User: What surface does this minibinder cover on its target, a peptidase S24/S26A/S26B/S26C domain-containing protein from a Rhizomicrobium species?

Target: MTYDGGNTTGFPSPATIYLEKVINLAEILDLRRPSRYPVRVVGGALPARGIAERDILVVDSSLDRASGRICVAMAAGEVFLAVLKRTGPTWHLVRGGGGEIEVTGDLEVFGIVTSIVREAV

Starting binder: NNNVRKAYIMIEILPGGFAVDVVVIEEDEDGEKEILGAYRVVYDGDLEKFLKELEELEEELKELLPDEEIKRVKLSFKDIRRLAEYAN

Here is the predicted structure of the unmutated complex.
């Protein structure tokens, strides 16, 4: 259902200021391209890689995997952040808790994080 | 008129799912911006509900946006449907 006010959460009057910040970032970072997505982190941050809660990530779904890059991944009912790691011919994802998951046919890398945007105060 | 309408799409990764936020902005020649609509569709584990709501949003956006913008929205929504289908 579409919202102009009715069936969603997260867009009260204070959201107008937040939306202006996202729009300004979108113009600066060219985020309106179809493969580029601003992604807000609400749970599942990666503090060891400098990603904190409430950060906005620029995620590009058109980029190939590369070892050491941070990605948005999908598996078994979860969407989460992880670090890509190549070990020989295989790929793994390292999550915030340190666990590694081998990338198999049951797992999809949605996109690669290219930028991290954090509001200062 | 010379006003330009643009859609802005954002994703939030949530515990147990994700949300898609779309804002439609109209900008005049002086750069002054007006919000024409703000929309949010939540995937919470119910794939059919999410896909139906996203389709309804896409149809509503067709009434607000010029052809070039809706073409871009459709490409993004294709990616977003894939995200929901793998998360399910």
């Amino acid at each position: 259902m579409t919202y102009d006010g009715g069936n969603t959460t997260g867009f009260p009057s204070p959201a107008t200021i937040y939306l202006e910040k996202v729009i300004n970032l979108a113009e600066i970072l060219d985020l309106r391209r179809p493969s580029r997505y601003p992604v807000r982190v609400v749970g599942g941050a990666l503090p060891a890689r400098g990603i904190a809660e409430r950060d906005i990530l620029v995620v590009d779904s058109s980029l190939d995997r590369a070892s050491g890059r941070i990605c948005v991944a999908m598996a078994a009912g979860e969407v989460f952040l992880a670090v890509l790691k190549r070990t020989g011919p295989t790929w793994h994802l390292v999550r915030g808790g340190g666990g590694e998951i081998e990338v198999t046919g049951d797992l999809e890398v949605f996109g690669i994080v290219t930028s991290i945007v954090r509001e200062a105060v | 008129n010379n006003n330009v309408r643009k859609a802005y799409i954002m994703i939030e990764i949530l515990p147990g799912g994700f949300a898609v936020d779309v804002v439609v902005i109209e900008e005049d020649e002086d750069g002054e911006k007006e919000i024409l609509g703000a929309y949010r569709v939540v995937y919470d584990g119910d794939l059919e509900k999410f896909l139906k709501e996203l389709e309804e949003l896409e149809e509503e956006l067709k009434e607000l946006l010029p052809d070039e913008e809706i073409k871009r929205v459709k490409l993004s929504f294709k990616d977003i449907r894939r995200l929901a289908e793998y998360a399910n």

Expert: It covers an exposed strand edge and the largely hydrophobic patches on either side. The binder's first strand pairs with target P38, R40 and V42. Its sheet lies over the target's helical stretch around L19 and I23, and its second helix covers target Y37, M74, V79 and F110. All structures and binding outcomes here are computed, not measured.

User: Would A7E, in the first strand, hurt how this binder sticks to the target?

Expert: No, it likely has no real effect. The glutamate keeps alanine's backbone hydrogen bond to target R32 and adds a salt bridge to it. Binder Y8 loses its hydrogen bond to target E27, and some contacts with the target's N-terminus go, perhaps offsetting the gain. The starting design remains the incumbent.

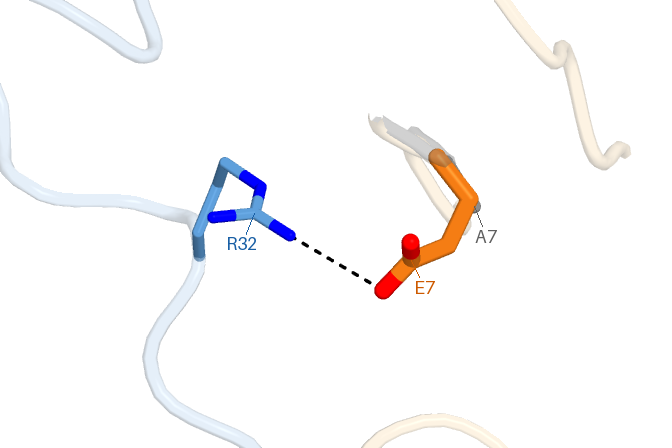
A7E beside target R32, with the old side chain gray, the new one orange and target residues blue. Throughout, dashed lines are the polar contacts of just the one model drawn; the text counts only contacts that most of the models share.

User: Is binding better after R82K, in the second helix, or not?

Expert: Not better; it's predicted to be unchanged. Arginine forms a salt bridge with target E108, while the shorter lysine finds no lasting partner. That bridge seems dispensable here. The incumbent stays.

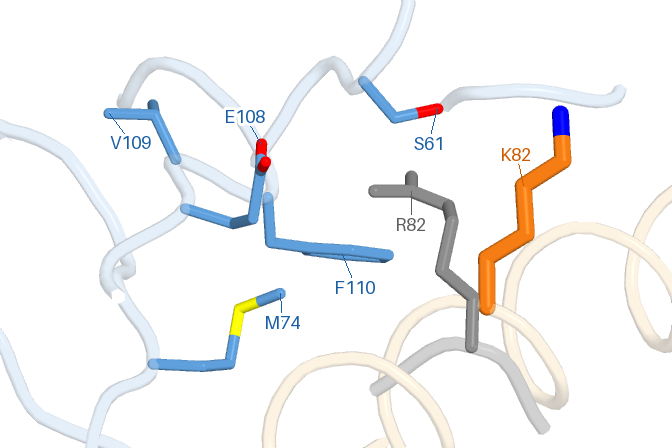
R82K with target S61, M74, E108, V109 and F110.

User: How should G37K, in the third strand, rank against the incumbent?

Expert: Above it, in predicted binding. Glycine makes no stable contact, whereas lysine lies against target G5 and G6, and binder Y39 also reaches G5. The long side chain may help seat the target's N-terminal segment, and replacing glycine may steady the strand. This mutant becomes the incumbent.

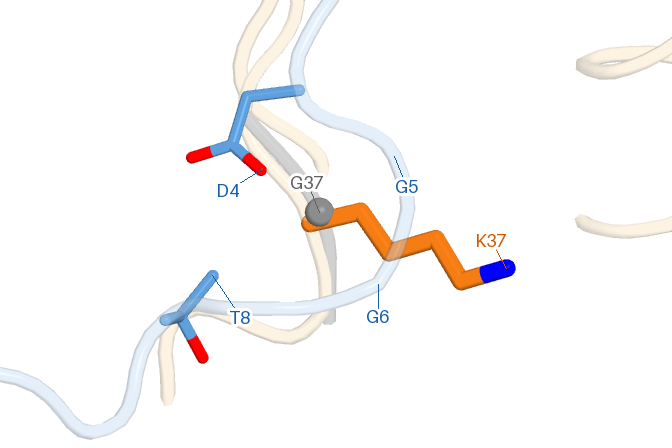
G37K with target D4, G5, G6 and T8.

User: Do D21H, I35V and K37G together compromise binding?

Expert: Yes, severely, according to the prediction. In the incumbent's sheet, D21 rests on target L19, I35 grazes target E20, and K37 meets target G5 and G6. The mutant has no reliable docked arrangement, so there are no new contacts to interpret. Undoing the lysine plausibly contributes, but the three effects can't be separated. None is kept.

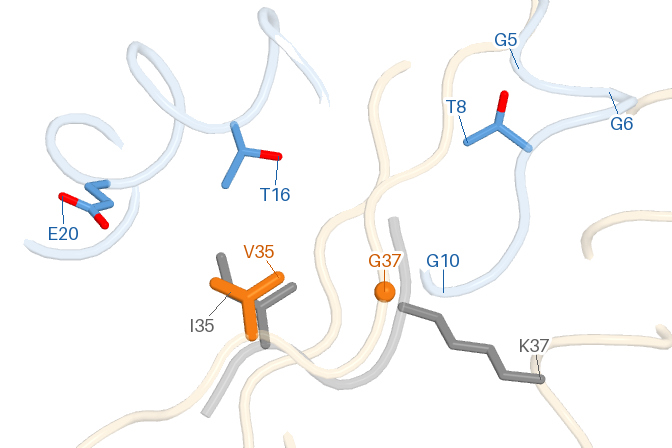
I35V and K37G with target G5, G6, T8, G10, T16 and E20.

User: Tighter or looser binding after K6R with K37I?

Expert: Much looser, as modelled. In the first strand, arginine sits against target R32 just as lysine does, still positive beside positive. Isoleucine at binder position 37 gives up the contacts with target G5 and G6. Lost reach and charge there could matter, though either mutation may be responsible. Both are dropped.

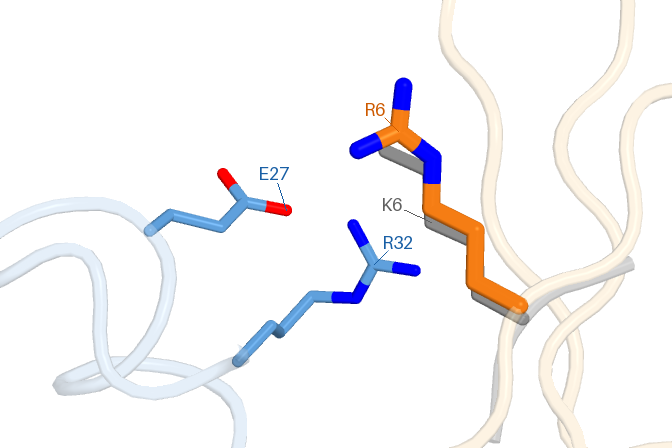
K6R with target E27 and R32.

User: Would K6R hurt when paired with Y8W instead?

Expert: Yes, it's predicted to hurt. R6 again lies near the like-charged target R32. Binder Y8 touches target I23, A26 and R32 and hydrogen-bonds to E27; tryptophan keeps A26 and R32 and gains L31, but loses I23 and the hydrogen bond. The larger ring may fit less well, although this mutant can't separate its effect from that of K6R. The incumbent stands.

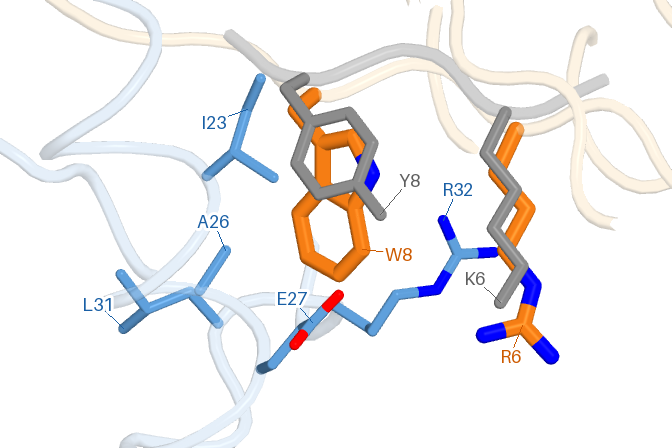
Y8W and K6R with target I23, A26, E27, L31 and R32.

User: Is binding better after A38V, E55D and L83M, or not?

Expert: Better, the prediction says. In the third strand, alanine only brushes the target, while valine packs against target Y3 and L19. In the second helix, methionine covers the same target M74, V79 and F110 as leucine, and binder A87 now reaches M74 too. Position 55, in the first helix, has no lasting contact either way. Fuller hydrophobic packing may explain the gain, which comes even though binder K37 leaves target G5 and G6. No single mutation can be credited, and all three carry forward.

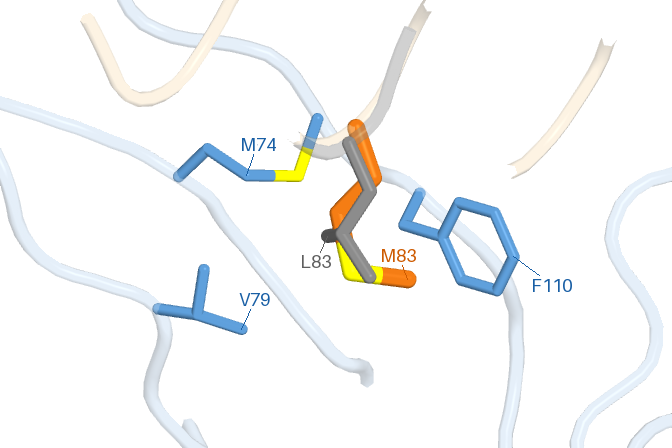
L83M with target M74, V79 and F110.

User: Where should Y8F with L14Y rank?

Expert: Below the incumbent, in computed binding. Phenylalanine keeps target I23, A26 and R32 but lacks the hydroxyl that bonds to E27. Tyrosine, in the loop after the first strand, simply touches target V42 as leucine does. Binder I11 and I25 also lose target F110 and I23, respectively, so the cost may extend beyond one hydrogen bond. Neither mutation stays.

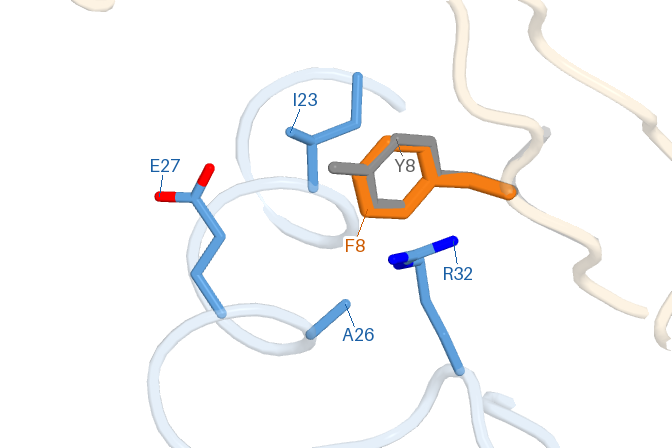
Y8F with target I23, A26, E27 and R32.

User: Does A87N, at the end of the second helix, compromise binding?

Expert: Yes, the predicted loss is large. Alanine nestles against target M74 and makes a backbone hydrogen bond with target G77. Asparagine loses both and only skims G77. A larger, polar side chain probably can't sit close enough for the backbones to pair. Alanine stays.

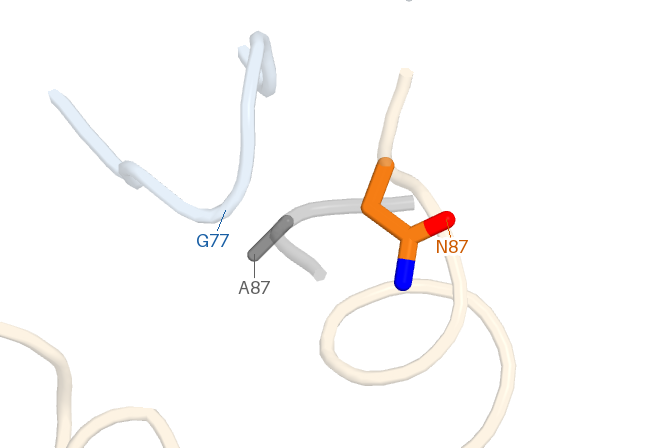
A87N near target G77, with the old binder laid onto the new pose.

User: Tighter or looser after I70M, also in the second helix?

Expert: Looser, by prediction. Neither side chain has a stable target contact, and binder R82 even gains a salt bridge with target E108. The contacts don't explain this result, though a change in the binder's own packing might. Isoleucine is retained.

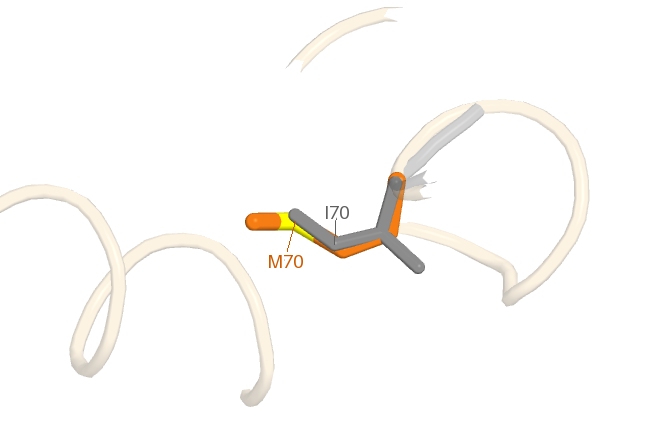
I70M, with no target residue close enough to be drawn.

User: Would K33F, R40E and M83Q together hurt?

Expert: Yes, they're predicted to hurt badly. Two third-strand positions go from glancing to closer contact: binder F33 meets target E20, I23 and N24, and binder E40 hydrogen-bonds to the backbone of target M1. Glutamine at 83 keeps target M74 and F110 but trades V79 for E108. Putting a polar amide on that greasy patch is a plausible cause, though it isn't isolated. All three are discarded.

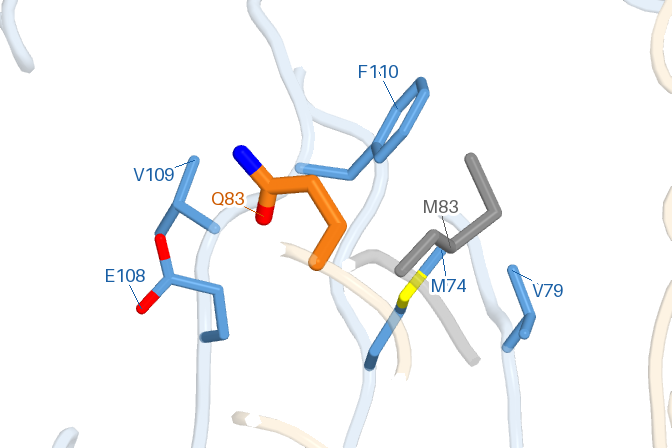
M83Q with target M74, V79, E108, V109 and F110.

User: Is binding better after D21Y with V23A, both in the second strand?

Expert: Yes, it's expected to improve. Aspartate has no persistent contact in the incumbent, whereas tyrosine packs against target A15. Alanine keeps target L19 but releases I23, which binder I35 now touches. Swapping a charge for a ring while trimming its neighbour may let the sheet fit the target helix better. Binder Y8 loses its hydrogen bond to target E27, so that bond seems inessential. This pair joins the incumbent.

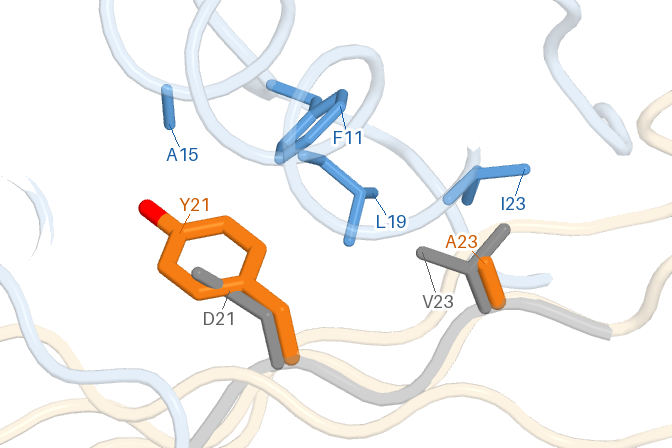
V23A and D21Y with target F11, A15, L19 and I23.

User: How should R72E with M83L, both in the second helix, rank?

Expert: Far below the incumbent, in predicted binding. Glutamate removes a like-charge pairing with target R32 but makes only marginal contact with R32 and P34. Leucine touches the same target M74, V79 and F110 as methionine. These contacts don't account for so large a drop, and either mutation could be behind it. Neither is adopted.

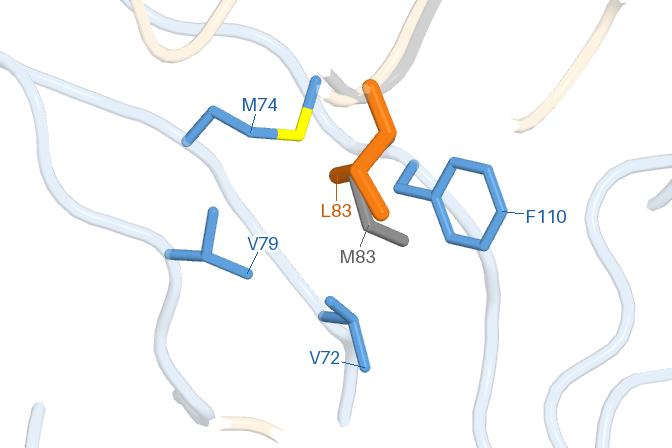
M83L with target V72, M74, V79 and F110.

User: Does S76V, in the same helix, compromise binding?

Expert: Yes, heavily, in the model. Serine sits against target Y37. Valine keeps that contact and adds target P34, but binder I80 comes off Y37. The branched side chain may wedge the helix away from the ring, and valine is also a poor helix former. Serine stays.

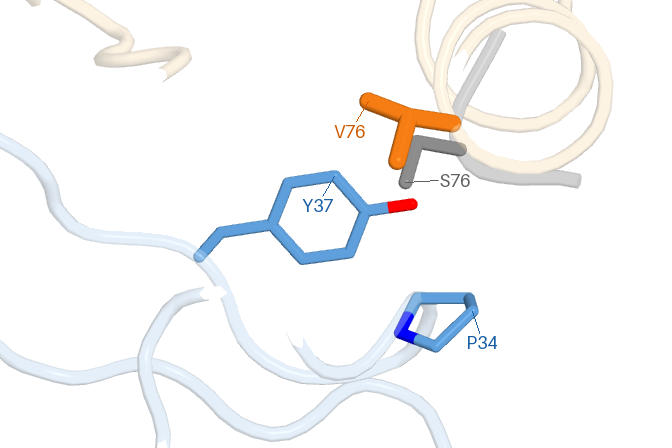
S76V with target P34 and Y37.

User: Tighter or looser after E12Q with V38I?

Expert: Neither, really, on the prediction. In the first strand, glutamine keeps target V42 but loses glutamate's packing and salt bridge with target R40. In the third, isoleucine touches target L19 just as valine does. Both look tolerable, unless their effects cancel. The incumbent is unchanged.

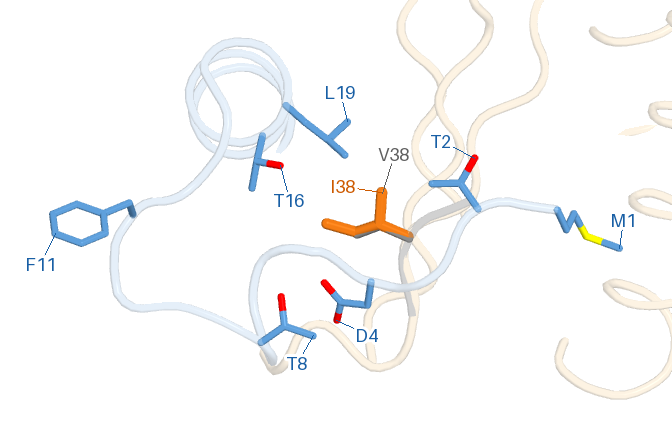
V38I with target M1, T2, D4, T8, F11, T16 and L19.

User: Would Y21E, in the second strand, hurt?

Expert: Yes, it's predicted to hurt. Tyrosine's contact with target A15 disappears, and glutamate scarcely reaches target Y18. This isolates position 21 and suggests that the helix face prefers an aromatic ring to a negative charge. Tyrosine stays.

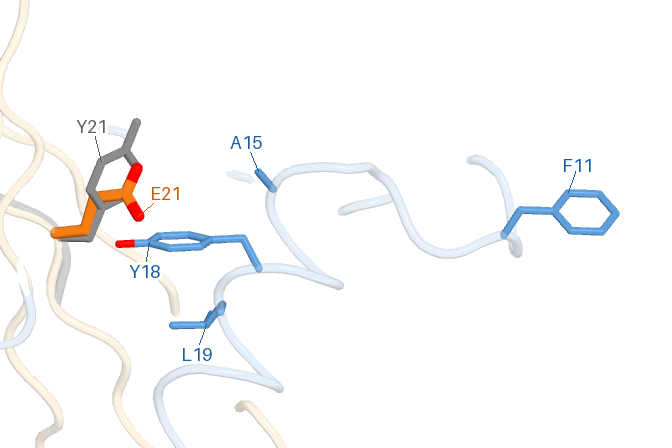
Y21E with target F11, A15, Y18 and L19.

User: Which design comes out best, and what does this target want from a binder?

Expert: The best carries D21Y, V23A, G37K, A38V, E55D and L83M. It is predicted to bind far better than the start, with a confidently modelled interface.

Final binder: NNNVRKAYIMIEILPGGFAVYVAVIEEDEDGEKEILKVYRVVYDGDLEKFLKELDELEEELKELLPDEEIKRVKLSFKDIRRMAEYAN

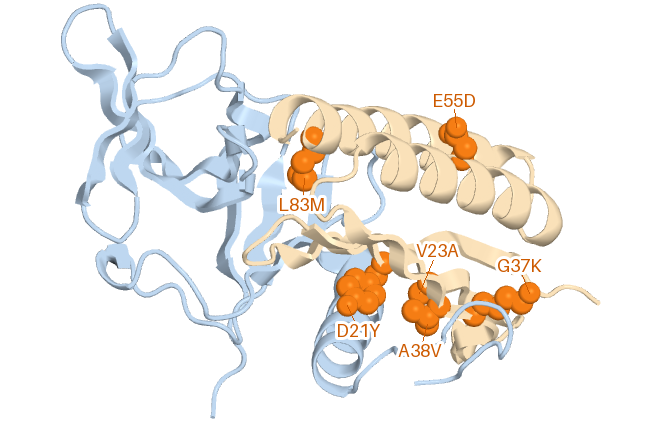
The whole final complex, with the target pale blue, the binder pale orange and side chains that differ from the start as orange spheres.

The predictions favor a paired strand with close packing on both sides. Binder I11 and I13 supply the backbone pairing with target P38, R40 and V42, with hydrophobic M10 alongside, though none of these is varied. Over the target's helical stretch, the favored set is aromatic Y8 and Y21, small A23 and hydrophobic V38. Position 37 does best with lysine, which ends up forming a salt bridge with target D4. The second helix does best with small S76 against target Y37, methionine at 83 on target M74, V79 and F110, and small A87 beside target G77.

The predictions argue against valine at binder position 76, asparagine at 87, glutamate at 21 and methionine at 70. Arginine at 6, replacing Y8 and a polar residue at 83 are suspect, but appear only in combinations. Adding or removing salt bridges at 7, 12 and 82 changes little, so snug, mostly nonpolar packing appears to matter more than extra charge pairs.